Researcher: The target is PurS, a subunit of phosphoribosylformylglycinamidine synthase, and the binder is a 94-residue minibinder.

Target sequence: MKEFHVEVYVRIKKSLLEPQGITIEKAMRRLGMQNIRNTRVGKLIEFDIEAENEDAARTQVEEISNKLLANPVIEDFEYRIYQKCQD

Starting binder: GEKVVFYTVTVLFLVENRLIFSDFPVEFPEEEFSEKKLKEIAKELAKKALKENAKELKDYVPSDEEIELGQPVKDDDGNTLVLGSVLVVMKKKQ

Folding the sequences together gives this model.
């Protein structure tokens, strides 16, 4: 068994307005940042997973991302997998 | 047959140069769905969030409020999903 570190990035679909981002952008503009645009908020979900190999890890991560971590009606996800160093 | 609206409101307090976030999931019947209803709920949740954060906000009063609403989207069961946020600008007491 090998150990992998996983980063799952969950975002509201690009075609949809993301009100938290709009609101944060307004706050940043009130603080003087007039040179910003397209502010959006998402989630980063990190965990370690044990799997026989990277392909097995990817399959499990895709399954849990689709079933639990992202709401497919309004969100998309992408992920990164890194094999952890072992002594 | 009973369809509902799942509405999640994020209340953001701008306190000098900090943001304080509170998220509120709310559920109500589809037949009550309107932009007016969404804004009413958002304002009520801003008041609730103010009370819940009273210790952190004791030296401040609200000076401005801005509501942002997302697009309503139907899920597979025919329920409505919608997001909202409220910016509450806090000003230091005299």
């Amino acid at each position: 068994m090998k150990e992998f570190h996983v980063e799952v990035y969950v975002r509201i679909k690009k075609s949809l307005l993301e009100p938290q981002g709009i609101t944060i952008e307004k706050a940043m503009r009130r603080l003087g940042m007039q040179n910003i645009r397209n502010t959006r908020v998402g989630k980063l979900i990190e965990f370690d997973i044990e799997a026989e190999n990277e392909d097995a890890a990817r399959t499990q991560v895709e399954e849990i991302s689709n079933k639990l971590l992202a709401n497919p009606v309004i969100e998309d996800f992408e992920y990164r997998i890194y094999q952890k160093c072992q002594d | 047959g009973e369809k509902v609206v799942f509405y999640t409101v994020t209340v953001l307090f701008l306190v000098e140069n900090r943001l304080i976030f509170s998220d509120f999931p709310v559920e109500f019947p589809e037949e009550e769905f309107s932009e007016k209803k969404l804004k009413e709920i958002a304002k009520e949740l801003a008041k609730k969030a103010l009370k819940e954060n009273a210790k952190e906000l004791k030296d401040y009063v609200p000076s401005d409020e801005e509501i942002e609403l997302g697009q309503p989207v139907k899920d597979d069961d025919g329920n409505t999903l919608v997001l909202g946020s409220v910016l509450v600008v806090m000003k230091k007491k005299q």

What is the site like?

Modeller: It spans a helical stretch of the target from Pro19 to Leu31, with Ile12 on a strand and loops carrying Leu16, Leu17, Val73 and Ile74. The binder meets it mainly with its strands. All structures and binding effects here come from computation rather than measurement.

Researcher: The first trial puts arginine in place of both Glu66 and Leu83 in the binder. How does it fare?

Modeller: It is inferior by the score, with no reliable pose. Glu66 forms salt bridges with target Lys26 and Arg30, and Leu83 rests against target Ile12 and Pro19. Positive charge probably suits neither setting.

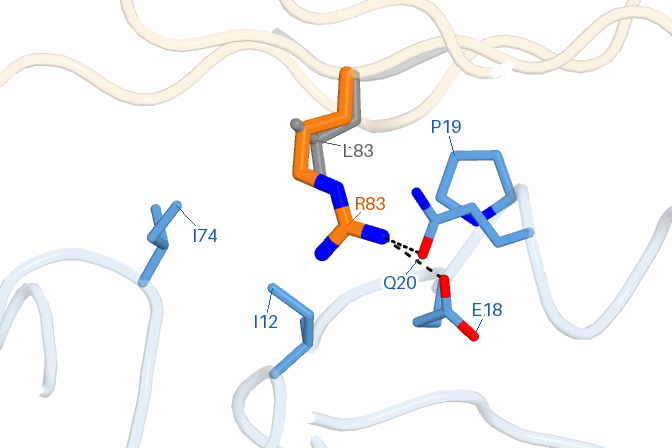
Arginine in place of Leu83 near target Ile12, Pro19 and Ile74, with the old side chain gray, the new orange and the target blue. Only one of the repeated predictions is pictured each time, with dashes for its possible hydrogen bonds; the text goes by what most predictions agree on, which may be fewer bonds.

Researcher: What about tryptophan in place of Glu68 and tyrosine in place of Leu83?

Modeller: The pair is computed to be strongly unfavorable, again without a trustworthy pose. Glu68 lies along target Pro19 and Ile22 and pairs with Lys26. Tryptophan cannot keep that salt bridge, and two large rings may crowd the site.

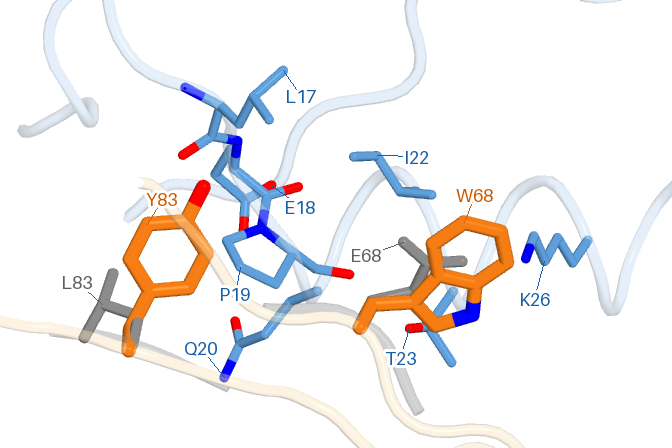
Tryptophan 68 and tyrosine 83, laid onto the earlier design's pose, near target Pro19, Ile22 and Lys26.

Researcher: And isoleucine in place of both Leu12 and Leu81?

Modeller: That is far superior by the score and becomes the incumbent. Binder Ile81 reaches target Ile74 as well as Val73, and binder Leu83 also touches Ile74. Binder Ile12 keeps target Thr23 but releases Ile24, and binder Ser85 loses a hydrogen bond to the Pro19 backbone. Better hydrophobic fit and isoleucine's preference for strands may contribute, but neither substitution is isolated.

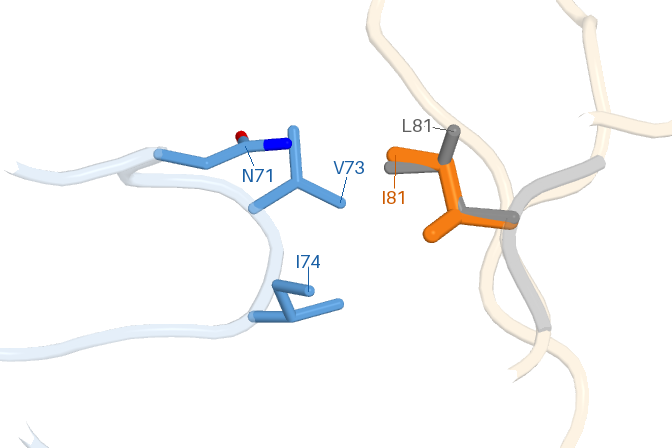
Isoleucine in place of Leu81 beside target Asn71, Val73 and Ile74.

Researcher: Now alanine in place of Gln71, tyrosine of Val73, leucine of Lys74 and glutamine of Leu87?

Modeller: The set is far inferior by the score, and its placement is uncertain. Alanine cannot reproduce Gln71's hydrogen bond to the target's Leu17 backbone. Tyrosine may fit poorly where binder Val73 nestles against target Leu16, Val73 and Ile74.

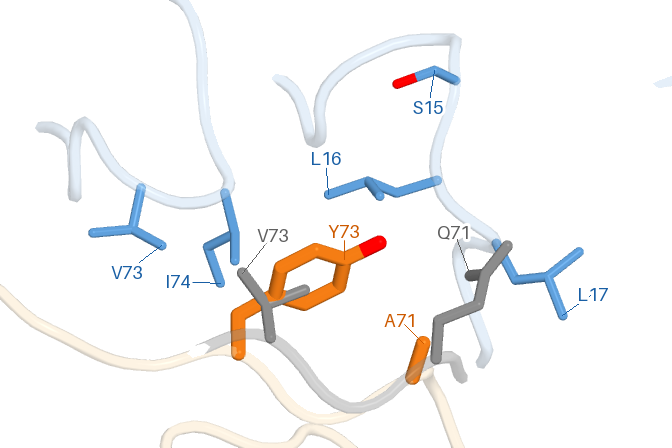
Tyrosine 73 and alanine 71 near target Leu16, Leu17, Val73 and Ile74.

Researcher: What of serine in place of Thr8 and Thr10, glutamine of Glu27 and methionine of Glu65?

Modeller: These are computed to be favorable, and all four join the two isoleucines in the incumbent. Ser10 keeps threonine's hydrogen bond and packing with target Gln20, while the other three make no lasting target contact. The contacts do not explain the gain.

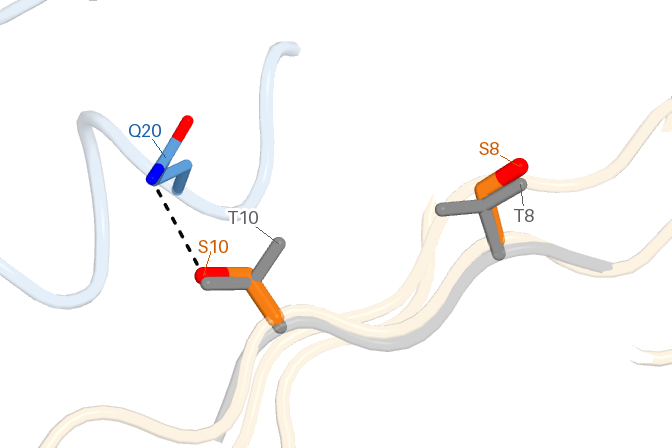
Serines in place of Thr10 and Thr8, with target Gln20.

Researcher: Serine in place of Glu68, with arginine in place of Lys74?

Modeller: The score is about level, so the incumbent stays. Ser68 loses target Ile22 but keeps Pro19, and a hydrogen bond to Lys26 replaces the salt bridge, perhaps compensating. Binder Arg74, like lysine, only grazes target Val73.

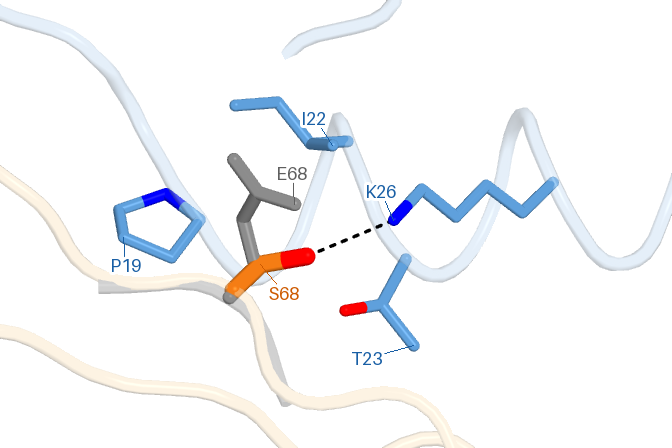
Serine in place of Glu68 near target Pro19, Ile22 and Lys26.

Researcher: Take valine in place of Glu68, tryptophan of Gln71 and Leu83, and glutamine of Val89.

Modeller: That combination is inferior by the score. Val68 drops the salt bridge to target Lys26, Trp71 leaves target Leu16 and Leu17, and binder Val73 loses its hydrophobic partners. These losses seem to outweigh Trp83 reaching target Ile74 and Gln89 hydrogen bonding to Arg30.

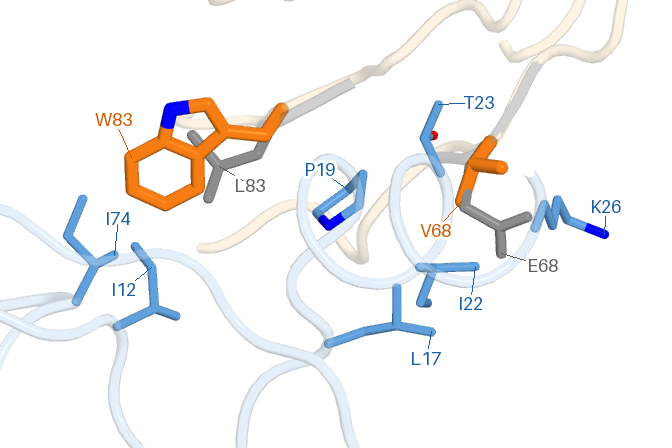
Valine 68 and tryptophan 83 near target Ile12, Pro19, Ile22, Lys26 and Ile74.

Researcher: How about serine in place of Glu31 and leucine in place of Phe33?

Modeller: The pair is computed to be roughly neutral and is not retained. Both sit in a binder loop, without persistent target contact before or after.

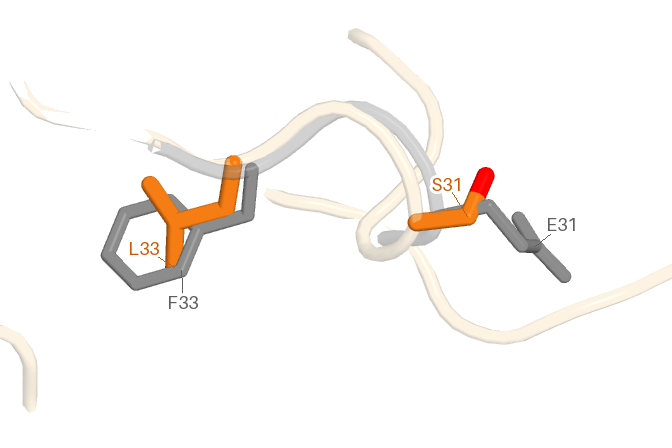
Serine 31 and leucine 33, with no target residue close enough to draw.

Researcher: Alanine in place of Glu66, and lysine in place of Val73?

Modeller: Together they are computed to be unfavorable. Ala66 gives up the salt bridges to target Lys26 and Arg30. Lys73 keeps target Leu16 and Ile74 and adds Val73, but brings a charge to a hydrophobic patch. Either could be costly.

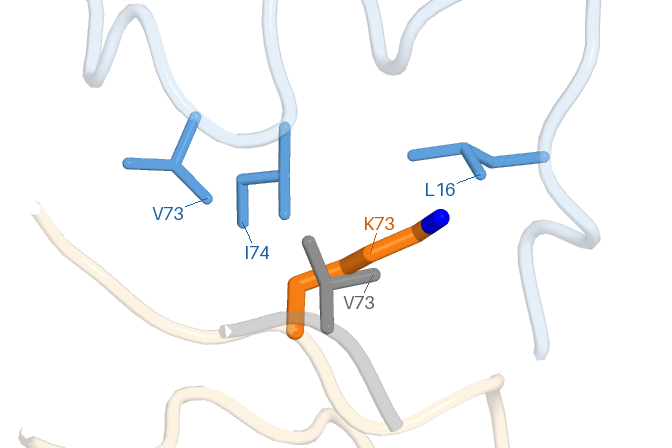
Lysine in place of binder Val73 beside target Leu16, Val73 and Ile74.

Researcher: What happens with asparagine in place of Asp23 and tyrosine in place of Leu87?

Modeller: The variant is inferior by the score. Binder position 23 still just brushes target Gln20. Tyr87 extends beyond target Thr23 to Lys26 and Ala27, but binder Asp64 and Glu66 both lose their salt bridges to Arg30. The ring may gain packing at the expense of charge pairing.

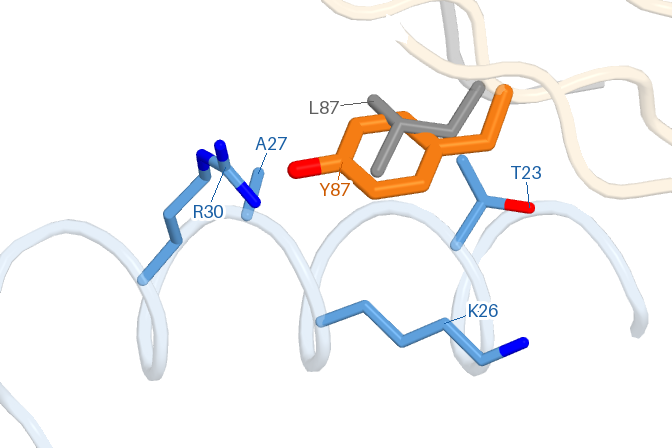
Tyrosine in place of Leu87 among target Thr23, Lys26, Ala27 and Arg30.

Researcher: Consider tyrosine in place of Asp23, threonine of Gly70, leucine of Gln71 and tryptophan of Val89.

Modeller: By the score, this is much inferior. Thr70 settles against target Pro19 and Trp89 keeps Arg30, but Leu71 loses target Leu16 and the hydrogen bond to Leu17, plausibly unmooring the binder's loop. Binder Leu14 also parts from target Arg30.

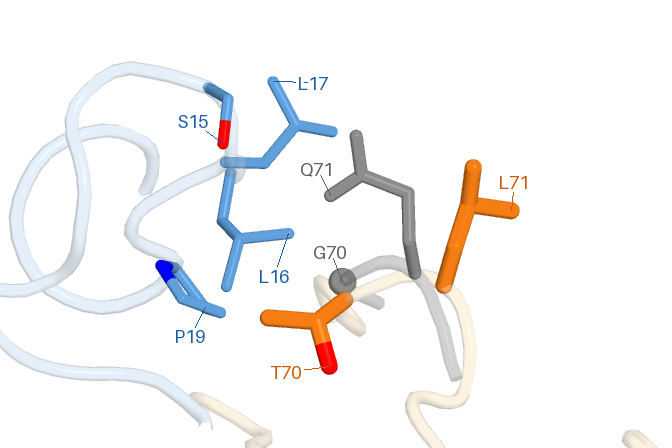
Leucine 71 and threonine 70 near target Leu16, Leu17 and Pro19.

Researcher: Glutamine in place of Glu66, with phenylalanine in place of Leu83?

Modeller: The computed effect is unfavorable. Gln66 resembles glutamate in shape but is uncharged, and hardly meets target Lys26 and Arg30, suggesting that the charge matters. Phe83 adds target Ile74 to Ile12 and Pro19, though its own effect cannot be separated.

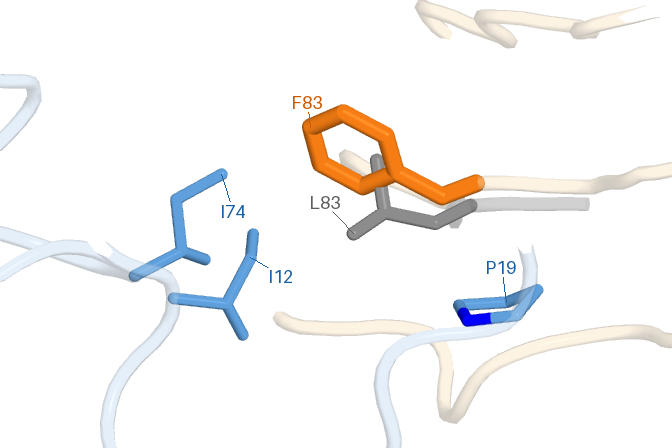
Phenylalanine in place of Leu83 beside target Ile12, Pro19 and Ile74.

Researcher: And phenylalanine in place of Val73, with asparagine in place of Ile81?

Modeller: This trial is far inferior by the score. Polar Asn81 lets go of target Val73 and Ile74, Phe73 trades target Leu16 for Val73, and binder Leu83 loses target Ile12. The hydrophobic cluster appears to loosen.

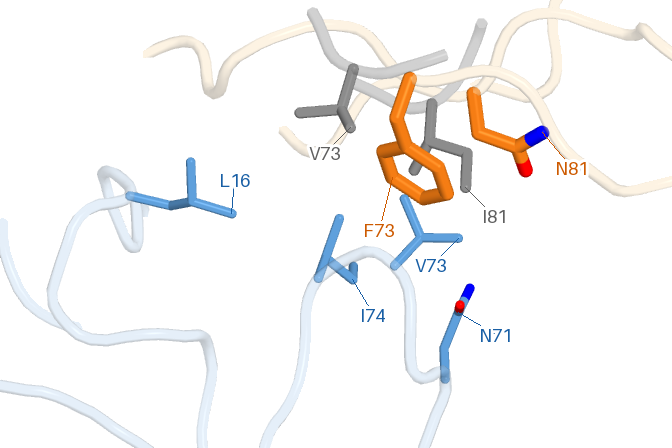
Phenylalanine 73 and asparagine 81 near target Leu16, Val73 and Ile74.

Researcher: What about leucine in place of Glu16, tryptophan of Glu66, lysine of Gln71 and histidine of Ser85?

Modeller: They are computed to be highly unfavorable, and no dependable pose emerges. Glu16 is peripheral, but the others supply polar links to target Lys26, Arg30, Leu17 and Thr23. Disturbing those together may remove what positions the binder.

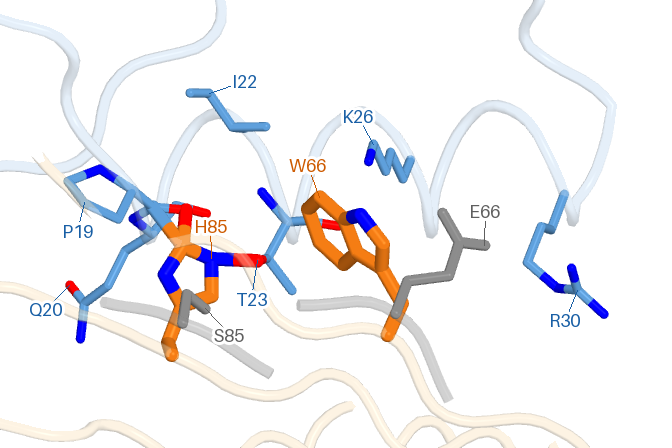
Histidine 85 and tryptophan 66 near target Pro19, Thr23, Lys26 and Arg30.

Researcher: Now leucine in place of Phe21, methionine of Glu66, phenylalanine of Leu83 and aspartate of Ser85?

Modeller: The result is markedly inferior by the score. Leu21 loses target Ile24, and Met66 forfeits both salt bridges. Asp85 keeps the hydrogen bond to target Thr23 and reaches Gln20, while binder Ser10 loses Gln20, perhaps displaced. Phe83 again adds target Ile74.

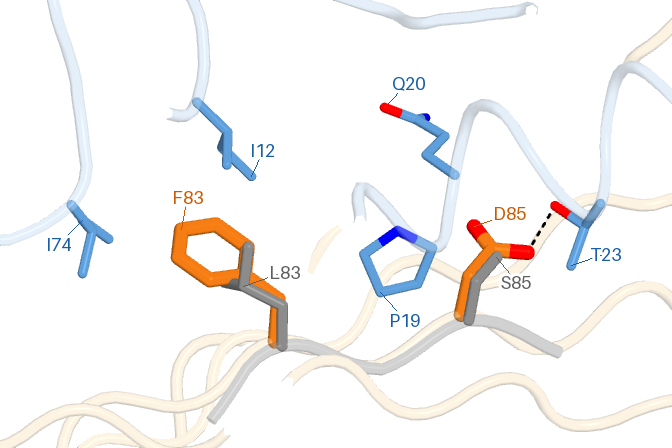
Aspartate 85 and phenylalanine 83 near target Pro19, Gln20, Thr23 and Ile74.

Researcher: Valine in place of Glu16, alanine of Glu68, methionine of Val73 and leucine of Gly84?

Modeller: These are computed to be very unfavorable. Ala68 loses the link to target Lys26, and binder Gln71 slips off target Leu16. Met73 keeps valine's partners, while positions 16 and 84 remain marginal. Such modest changes hardly explain so large a drop, though replacing glycine might strain the binder.

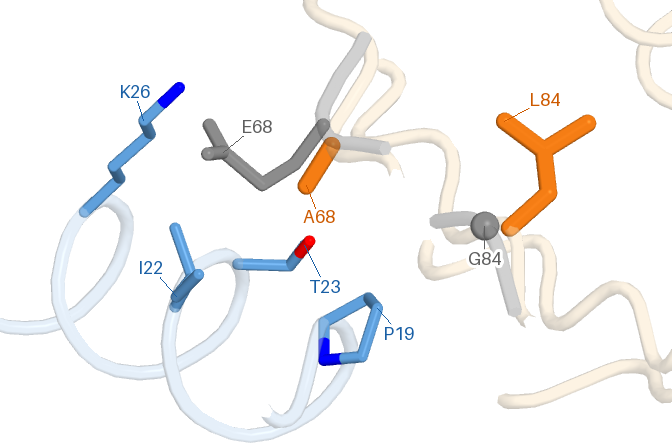
Alanine 68 and leucine 84 near target Pro19, Ile22 and Lys26.

Researcher: And alanine in place of Leu14 and Ser85, tyrosine of Phe21 and phenylalanine of Leu83?

Modeller: That set is far inferior by the score. Ala14 loses target Arg30 and scarcely reaches Ala27, and Ala85 cannot hydrogen bond to Thr23. Those losses probably matter, although Tyr21 keeps target Ile24 and Phe83 adds Ile74.

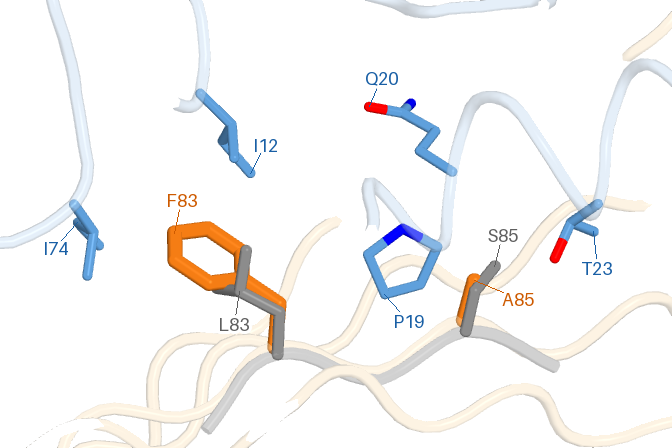
Phenylalanine 83 and alanine 85 near target Ile12, Pro19, Thr23 and Ile74.

Researcher: Which design is best overall?

Modeller: The incumbent from the fifth trial, carrying Ser8, Ser10, Ile12, Gln27, Met65 and Ile81. It is far superior to the start by the score, with a confidently predicted interface.

Final binder: GEKVVFYSVSVIFLVENRLIFSDFPVQFPEEEFSEKKLKEIAKELAKKALKENAKELKDYVPSDMEIELGQPVKDDDGNTIVLGSVLVVMKKKQ

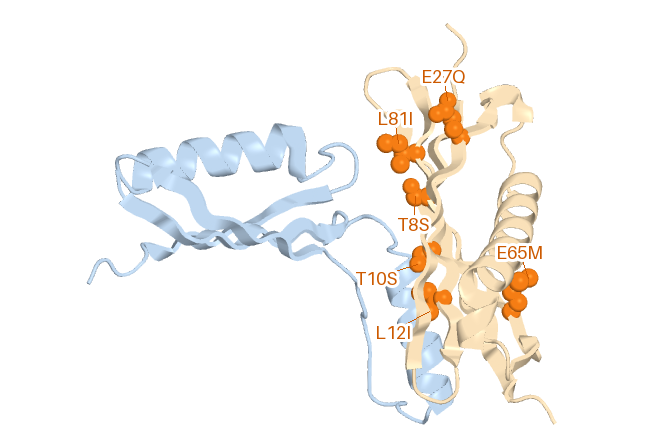
The final complex, target pale blue and binder pale orange, with side chains that differ from the start as orange spheres.

Researcher: So what does this target want from a binder?

Modeller: The predictions favor aliphatic side chains at binder Val73, Ile81 and Leu83 against the target's Ile12, Leu16, Pro19, Val73 and Ile74. Along the target helix, they favor hydrophobic cover from binder Ile12, Leu14, Leu19, Phe21, Leu87 and Val89. Binder Asp64 and Glu66 supply negative charge for target Arg30 and Lys26, while position 68 appears to accept glutamate or serine, each bonding to Lys26. Binder Gln71, Ser85 and Ser10 provide hydrogen bonds to the target's Leu17 backbone, Thr23 and Gln20.

The predictions discourage removing the charge at binder position 66, replacing Gln71, placing polar groups in the hydrophobic cluster, and adding rings at 73, 83 or 87. Because every trial combines substitutions, these position-by-position preferences remain inferences.